Reading an antibody interface on a DUF1488 protein

An aspartate in a loop of the target, a DUF1488 family protein from Caballeronia, meets the starting antibody Fv through a salt bridge, a hydrogen bond and side-chain packing all at once.

Target: MDIRISADAVVSGDSSFVIFDAHFRERSVQCSIARATLLQYVWAPSGASDAQLLKSFFDGRKRIEAIVCRKLLATQGEAVGLSMSDFAR

Starting Fv: VH: EVQLLESGPGLVKPSQTLSLTCTVSGGSISSKRLSLSWIRQHPGKGLEWIGYILYSGYTNYNPSLKSRVAMSVDTSKNQFSLTLSSVTAADTAVYYCARRVALSGGFPIWGQGTLVTVSS VL: DIQMTQSPSSLSASVGDRVTIACRASQSVYNYLNWYQQKPGKAPKLLIYAASSLQSGVPSRFSGSGSGTDFTLTISSVRPEDFATYFCQQYQDVPFTFGQGTKVDIK

Predicted complex (target, then binder):
């Protein structure tokens, strides 16, 4: 099952999320990943700036793609937010 | 109405650094949703994307130019900038700055372009 | 890098003709495809984004279609002001890349 995350992303206005698009089953679906999740599971530094969050997001893109794919299957392709529980076994 | 204007020297000698500034009027560049790019057009050739910079200072560069390119943003002057080091005649082009909303697709807003010639 | 190839490289049309321009990507770009118009001495102007979405202020005679690797820009009834060069551009992956352009001459 192929999924591709968009080539760019944005940090939410309150800096709580990174917002991105994923292409899944011929649809583009807007997704988000919480700051806390990036800190813990994709190794963003504590107190990360917006630029550091984006760097961590793009450095971890393959791992994020795998989790997004799993969650989009579970939600039948609806827009999703990724939390720490999505990275748990 | 948002407008972009490129400025900088039109003639640069080989091996030197090309420096350009894009000044934004009629709007701010400090929105977290904005993506600011440099794009160049070589004489008789197509368009080449150089890279983008976000409000945060996060940059993403064309890998073919990454070792020579730097971009920066100065929100207090409503400007973003490009440097390209170690230029050769192959860097002669019209340089455009362009703005898009990230994730939204195309570049709806472009500057008028500035010709930079690399020549002895 | 994702290579974008346009065809034809040039064409001539009479006012009222239907014009189609093809763009092919070297790998899937899904719907992350834009079309631009450029007139001599001017910056590119965005016509179509996301393969088929018409940019605000662009006449409805312009349309885009396709997905994946094969895309088409159509001008349903060419007008004199449509004399220009047209470019496709993908934004699925970095570097963003453009087609080499298609020049449309009005007879």
């Amino acid at each position: 099952m192929d999924i591709r995350i968009s080539a760019d992303a944005v940090v939410s206005g309150d800096s709580s999320f990174v917002i991105f698009d994923a292409h899944f089953r011929e649809r583009s679906v807007q997704c988000s990943i919480a700051r806390a999740t990036l800190l813990q599971y994709v190794w963003a530094p504590s107190g990360a700036s917006d630029a550091q969050l984006l760097k961590s997001f793009f450095d971890g893109r393959k791992r994020i793609e795998a989790i997004v794919c799993r969650k989009l299957l579970a939600t039948q392709g609806e827009a999703v937010g990724l939390s720490m529980s999505d990275f748990a076994r | 109405e948002v407008q972009l204007l490129e400025s900088g020297p039109g003639l640069v000698k080989p091996s030197q650094t090309l420096s350009l500034t894009c000044t934004v009027s009629g709007g701010s560049i400090s929105s977290k949703r904005l993506s600011l790019s440099w794009i160049r057009q070589h004489p008789g050739k197509g368009l080449e994307w150089i890279g983008y910079i976000l409000y945060s200072g996060y940059t993403n560069y064309n890998p073919s130019l990454k070792s020579r390119v730097a971009m920066s943003v100065d929100t207090s002057k409503n400007q973003f900038s490009l440097t390209l080091s170690s230029v050769t005649a192959a860097d002669t082009a019209v340089y455009y700055c362009a703005r898009r909303v990230a994730l939204s697709g195309g570049f709806p807003i472009w500057g008028q372009g500035t010709l930079v010639t690399v020549s002895s | 890098d994702i290579q974008m190839t346009q065809s034809p490289s040039s064409l001539s049309a009479s006012v009222g003709d239907r014009v189609t321009i093809a763009c092919r990507a070297s790998q899937s770009v899904y719907n992350y495809l834009n079309w631009y118009q450029q007139k001599p001495g001017k910056a590119p102007k965005l016509l179509i984004y996301a393969a088929s979405s018409l940019q605000s202020g662009v006449p409805s005679r312009f349309s885009g279609s396709g997905s994946g690797t094969d895309f088409t820009l159509t001008i349903s009834s060419v007008r004199p002001e449509d004399f220009a060069t047209y470019f496709c551009q993908q934004y699925q992956d970095v570097p963003f890349t453009f087609g080499q352009g298609t020049k449309v001459d009005i007879k």

That aspartate is target D8, and its salt-bridge partner is HC R100. HC and LC mark the antibody's heavy and light chains, each numbered sequentially; residues without these labels belong to the target. Every structure and every effect on binding here is computed, and none is measured. Each variant is compared with the parent, the best design so far.

1. What follows from HC S56→P/LC V94→P? HC S56 in CDR-H2 packs against helical D50 and A51, while LC V94 in CDR-L3 grazes A7. Prediction: The variant underperforms in silico by a wide margin, with no reliable pose. Proline restricts the backbone and may distort either loop, but the substitutions cannot be judged separately.

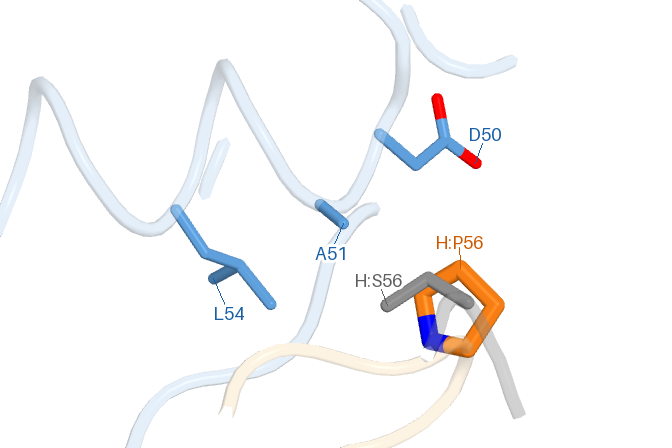
HC S56→P beside D50, A51 and L54, with the old side chain gray, the new one orange and target residues blue. Each close-up shows one of several predicted models, with close polar atoms joined by dashes; only those that persist from model to model count as bonds in the text.

2. How does HC K32→N fare? This CDR-H1 lysine forms a salt bridge with D50 and hydrogen bonds to S15 and the G13 backbone. Prediction: The substitution is predicted to weaken binding greatly, and no dependable pose emerges. Asparagine is shorter and neutral, so it probably cannot tie the target's loop and helix together as lysine does.

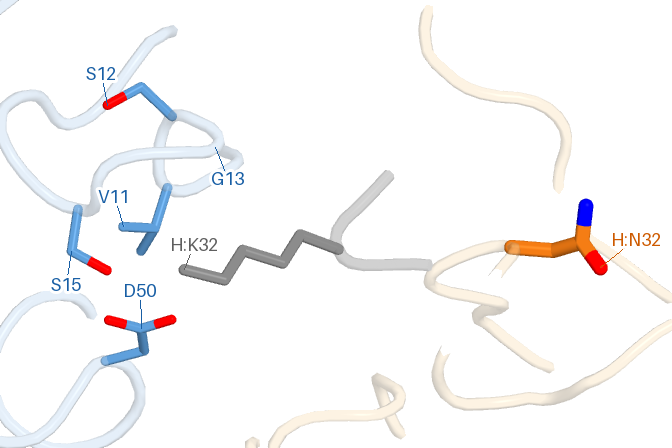
HC K32→N laid onto the parent's pose, with V11, S12, G13, S15 and D50.

3. What does HC Y58→K do? The CDR-H2 tyrosine lies against A51, L54, K55 and F58 on a target helix. Prediction: The modelled interface deteriorates sharply, leaving the placement uncertain. A broad ring likely suits this mostly nonpolar surface, whereas lysine covers less of it and brings a positive charge near K55.

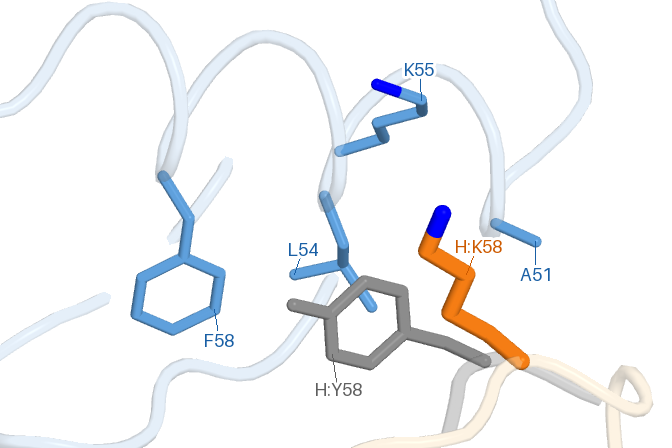
HC Y58→K laid onto the parent's pose, with A51, L54, K55 and F58.

4. What about HC R33→K/LC Y30→L? HC R33 only brushes V10, and LC Y30 in CDR-L1 packs against R4 and H23. Prediction: The pair is predicted to impair binding severely, and gives no trustworthy pose. Leucine may be a poor replacement for a ring against arginine and histidine, though the HC substitution could also be responsible.

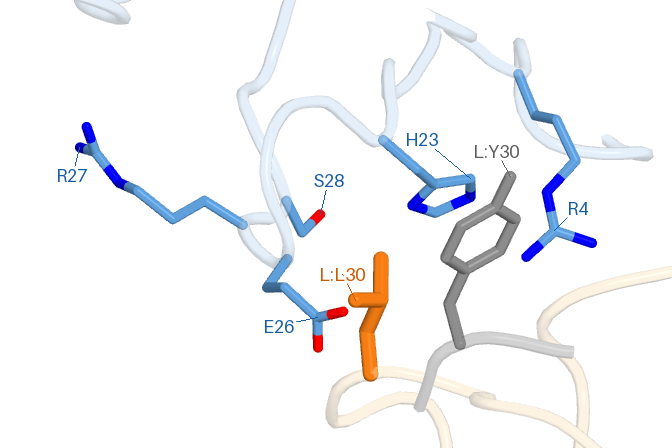
LC Y30→L with R4, H23, E26, R27 and S28.

5. How does the interface respond to HC Y52→G? This CDR-H2 tyrosine hydrogen-bonds to the A7 backbone and rests on D8. Prediction: The variant falls far behind the parent in silico and cannot be placed with confidence. Glycine removes the whole side chain, plausibly leaving a gap and loosening the loop.

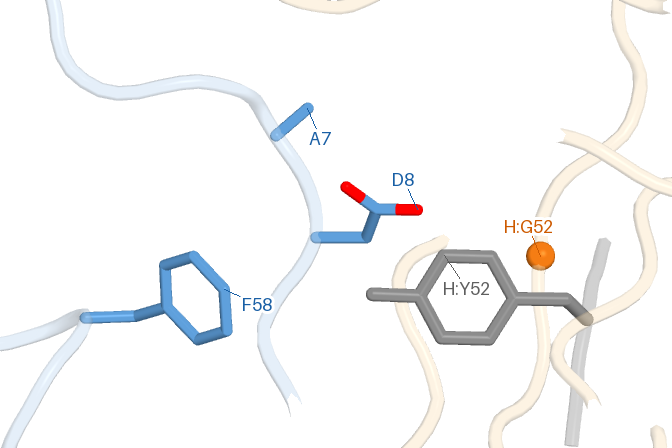
HC Y52→G with A7, D8 and F58.

6. What happens with HC A102→F? The small CDR-H3 alanine makes only glancing contact with D8 and V10. Prediction: Modelled binding weakens greatly, and the complex has no well-defined pose. A rigid ring may be too bulky to fit against this loop.

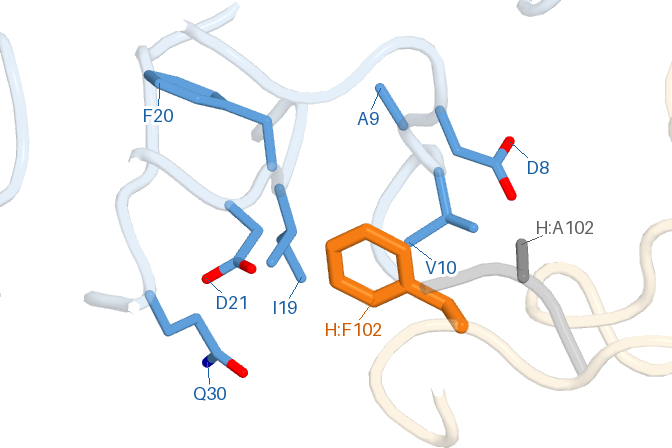
HC A102→F with D8, A9, V10, I19, F20, D21 and Q30.

7. Where does HC S56→T/LC Y32→R lead? HC S56 sits against D50 and A51, and LC Y32 hydrogen-bonds to strand residue S28. Prediction: The variant performs about as well as the parent in silico and is not kept. HC T56 packs only on A51, while LC R32 forms a salt bridge with D21 and both packs on and hydrogen-bonds to H23. New hydrogen bonds also join HC Y55 to D50 and LC Q92 to the I5 backbone. Gains and losses may simply cancel.

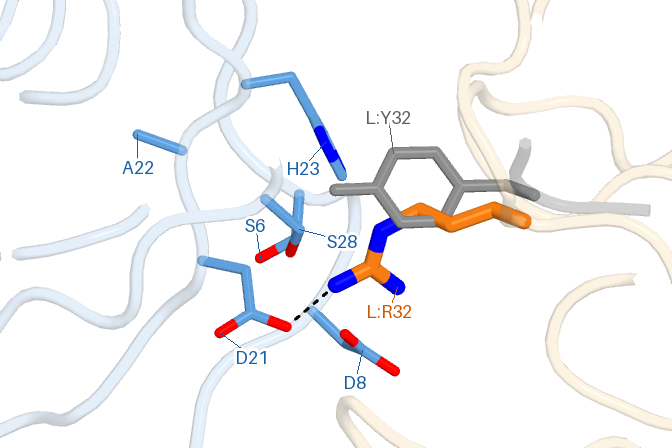
LC Y32→R with S6, D8, D21, A22, H23 and S28.

8. What comes of HC A102→Y? Again the starting point is the alanine that skims D8 and V10. Prediction: This substitution is predicted to impair binding greatly, with no credible pose. The hydroxyl offers no rescue, suggesting that the ring shared with phenylalanine is the obstacle.

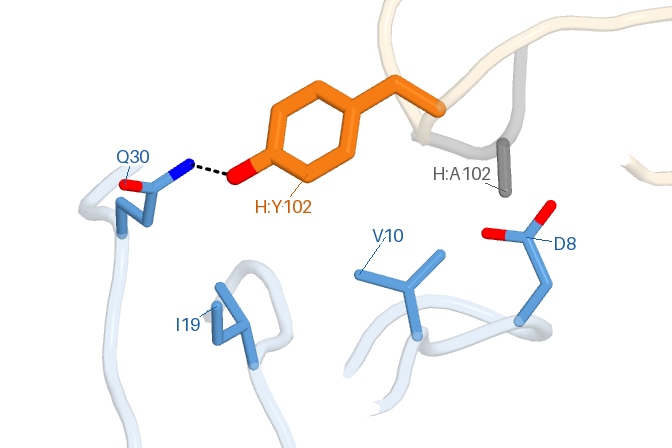
HC A102→Y with D8, V10, I19 and Q30.

9. What is the effect of HC Y55→V/P108→E? Neither HC Y55 in CDR-H2 nor HC P108 in CDR-H3 has a steady contact with the target. Prediction: The variant far outperforms the parent in silico, and both substitutions are carried forward. Neither new residue engages the target steadily, and HC Y52 stops packing on D8, so the contacts do not explain the gain. An effect on loop shape is possible, from either substitution or both.

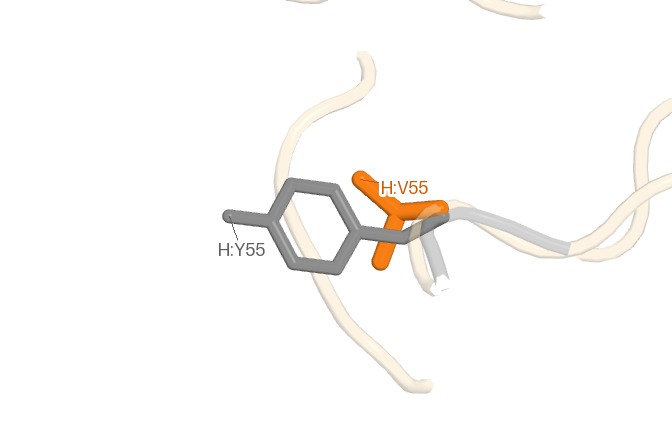
HC Y55→V, with no target residue close enough to be drawn.

10. How does LC N31→H compare? This CDR-L1 asparagine just reaches H23. Prediction: The modelled interface is essentially unchanged in quality, and the parent stays. The histidine packs against S28, but that contact seems to add little.

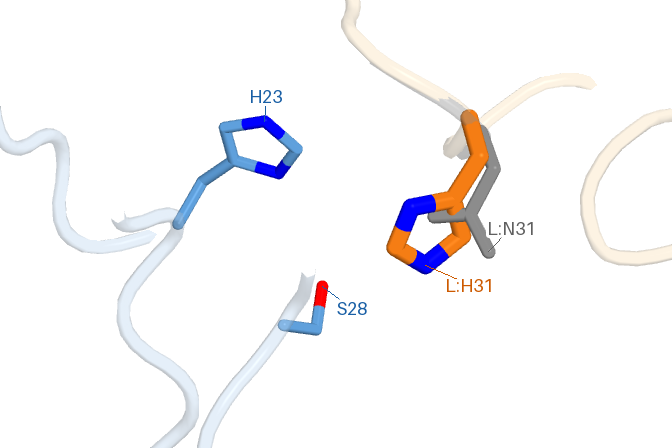
LC N31→H with H23 and S28.

11. What does HC A102→M bring? The parent's alanine still lies lightly against D8 and V10. Prediction: The substitution is predicted to strengthen binding, and this variant becomes the parent. Methionine packs against both residues and HC L103 gains packing on V10, although HC Y52 loses its hydrogen bond to A7. A flexible, unbranched chain can probably fill space that the rings, tried on the earlier parent, could not fit.

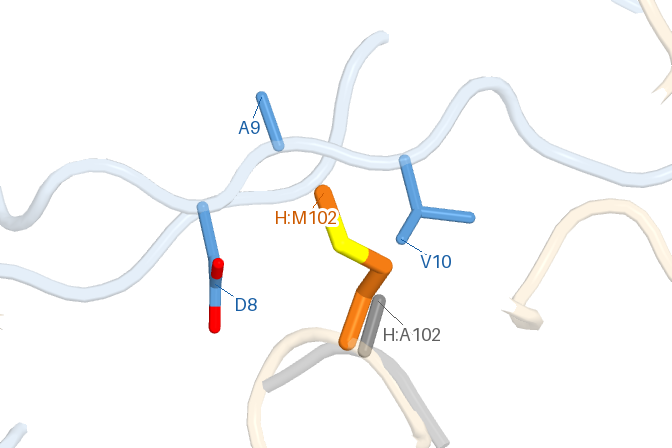
HC A102→M with D8, A9 and V10.

12. What results from LC N31→S/D93→I? LC N31 grazes H23 and S28, while LC D93 in CDR-L3 now forms a salt bridge with R61 alone. Prediction: Computed binding stays about level, so the parent is retained. Serine makes no steady contact, and isoleucine merely brushes A7 and R61. The salt bridge appears dispensable in this pairing, perhaps because exposed ion pairs compete with water.

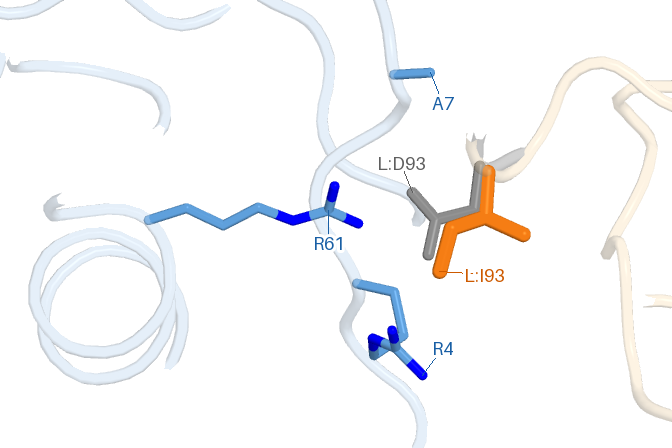
LC D93→I with R4, A7 and R61.

13. What should we expect of HC G57→P/M102→V? HC G57 in CDR-H2 lightly touches A51, and HC M102 packs against D8 and V10. Prediction: The variant underperforms in silico and is set aside. Proline still only grazes A51. Valine packs on D8, A9 and V10, but HC L103 loses its packing on V10 and LC F96 its packing on A7. The short, branched valine may seat the loop differently, or proline may strain CDR-H2.

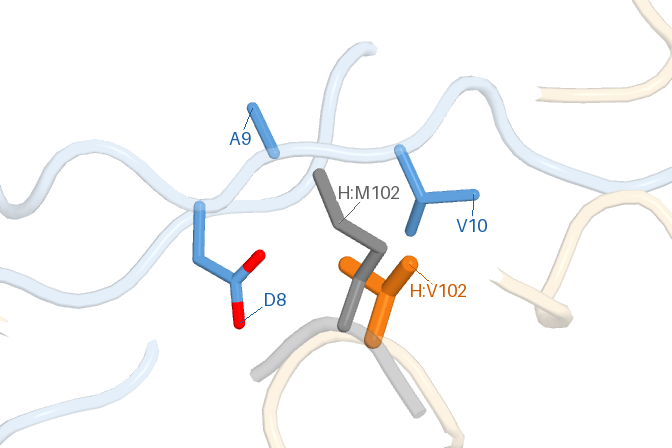
HC M102→V with D8, A9 and V10.

14. How does HC K32→W/LC V94→W turn out? HC K32 pairs with D50, packs on G13, and hydrogen-bonds to S15 and the S12 and G13 backbones; LC V94 skims A7. Prediction: The modelled interface deteriorates, and the parent stands. HC W32 packs along V10 to G13 and on I19, LC W94 covers A7 and F58, and LC N31 gains a hydrogen bond to S28. However, the lysine's polar bonds are gone, HC S56 leaves D50 and A51, and HC M102 stops packing on D8. Added bulk seems not to repay these losses, though either tryptophan could be at fault.

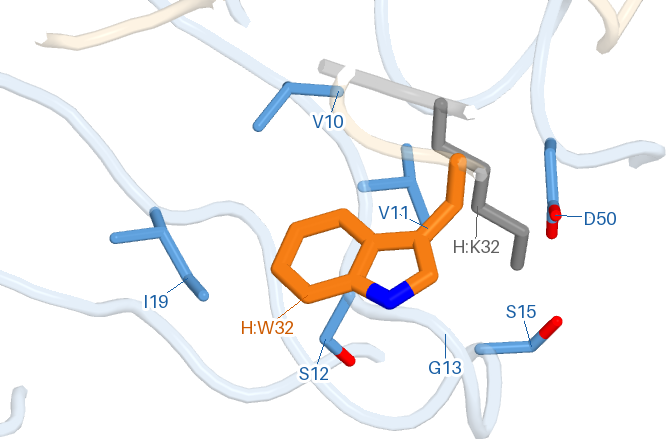
HC K32→W with V10, V11, S12, G13, S15, I19 and D50.

15. What changes with HC L103→G/LC Q92→W? HC L103 in CDR-H3 packs on D8, V10, I19, F20 and D21, and its backbone hydrogen-bonds to D8. LC Q92 shares a backbone-to-backbone hydrogen bond with A7. Prediction: The pair is predicted to weaken binding and is not adopted. Both hydrogen bonds survive and tryptophan packs on R4, I5, S6 and H23, but the leucine's packing disappears and LC Y30 no longer packs on R4. Uncovering the nonpolar patch is a likely cost, though it is not tested alone.

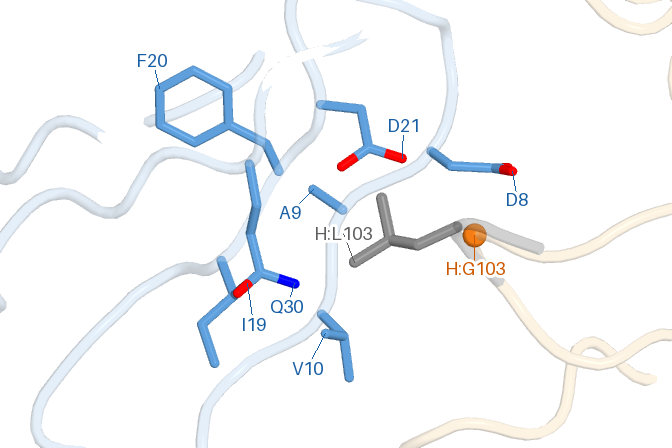
HC L103→G with D8, A9, V10, I19, F20, D21 and Q30.

The best design overall is variant 11, which carries HC Y55→V/A102→M/P108→E. It far outperforms the starting Fv in silico, with moderate confidence in its modelled interface.

Final Fv: VH: EVQLLESGPGLVKPSQTLSLTCTVSGGSISSKRLSLSWIRQHPGKGLEWIGYILVSGYTNYNPSLKSRVAMSVDTSKNQFSLTLSSVTAADTAVYYCARRVMLSGGFEIWGQGTLVTVSS VL: DIQMTQSPSSLSASVGDRVTIACRASQSVYNYLNWYQQKPGKAPKLLIYAASSLQSGVPSRFSGSGSGTDFTLTISSVRPEDFATYFCQQYQDVPFTFGQGTKVDIK

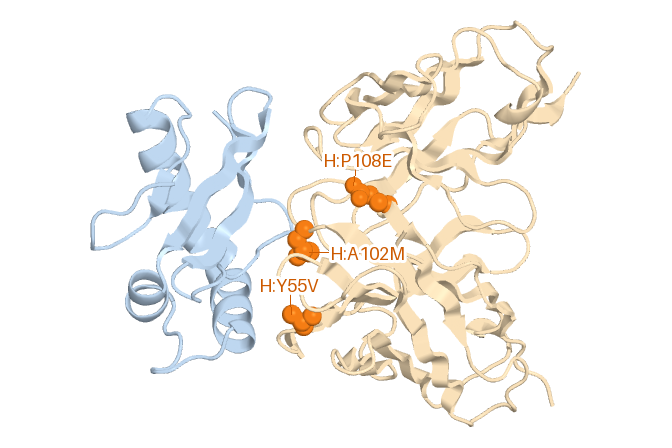
The whole final complex, with the target pale blue, the binder pale orange and side chains that differ from the start as orange spheres.

What does this target want from a binder? The predictions favor a long, positive side chain at HC K32, reaching D50 and the S12 to S15 loop, and an aromatic ring at HC Y58 against the helix. Around D8 they favor a flexible nonpolar chain at HC M102, beside the HC R100 salt bridge, which is never varied, and keeping the side chain of HC Y52. Less certainly, since the evidence comes from paired substitutions, they favor a hydrophobic HC L103 over V10, I19 and F20, and a ring at LC Y30 against R4 and H23. HC V55 and E108 are favored together despite making no steady contact, while LC positions 31, 32 and 93 appear more tolerant.

The predictions argue against rings at HC 102, against asparagine at HC 32, lysine at HC 58 or glycine at HC 52, and, more tentatively, against new prolines in CDR-H2 or CDR-L3 and tryptophans that add packing while established contacts are lost.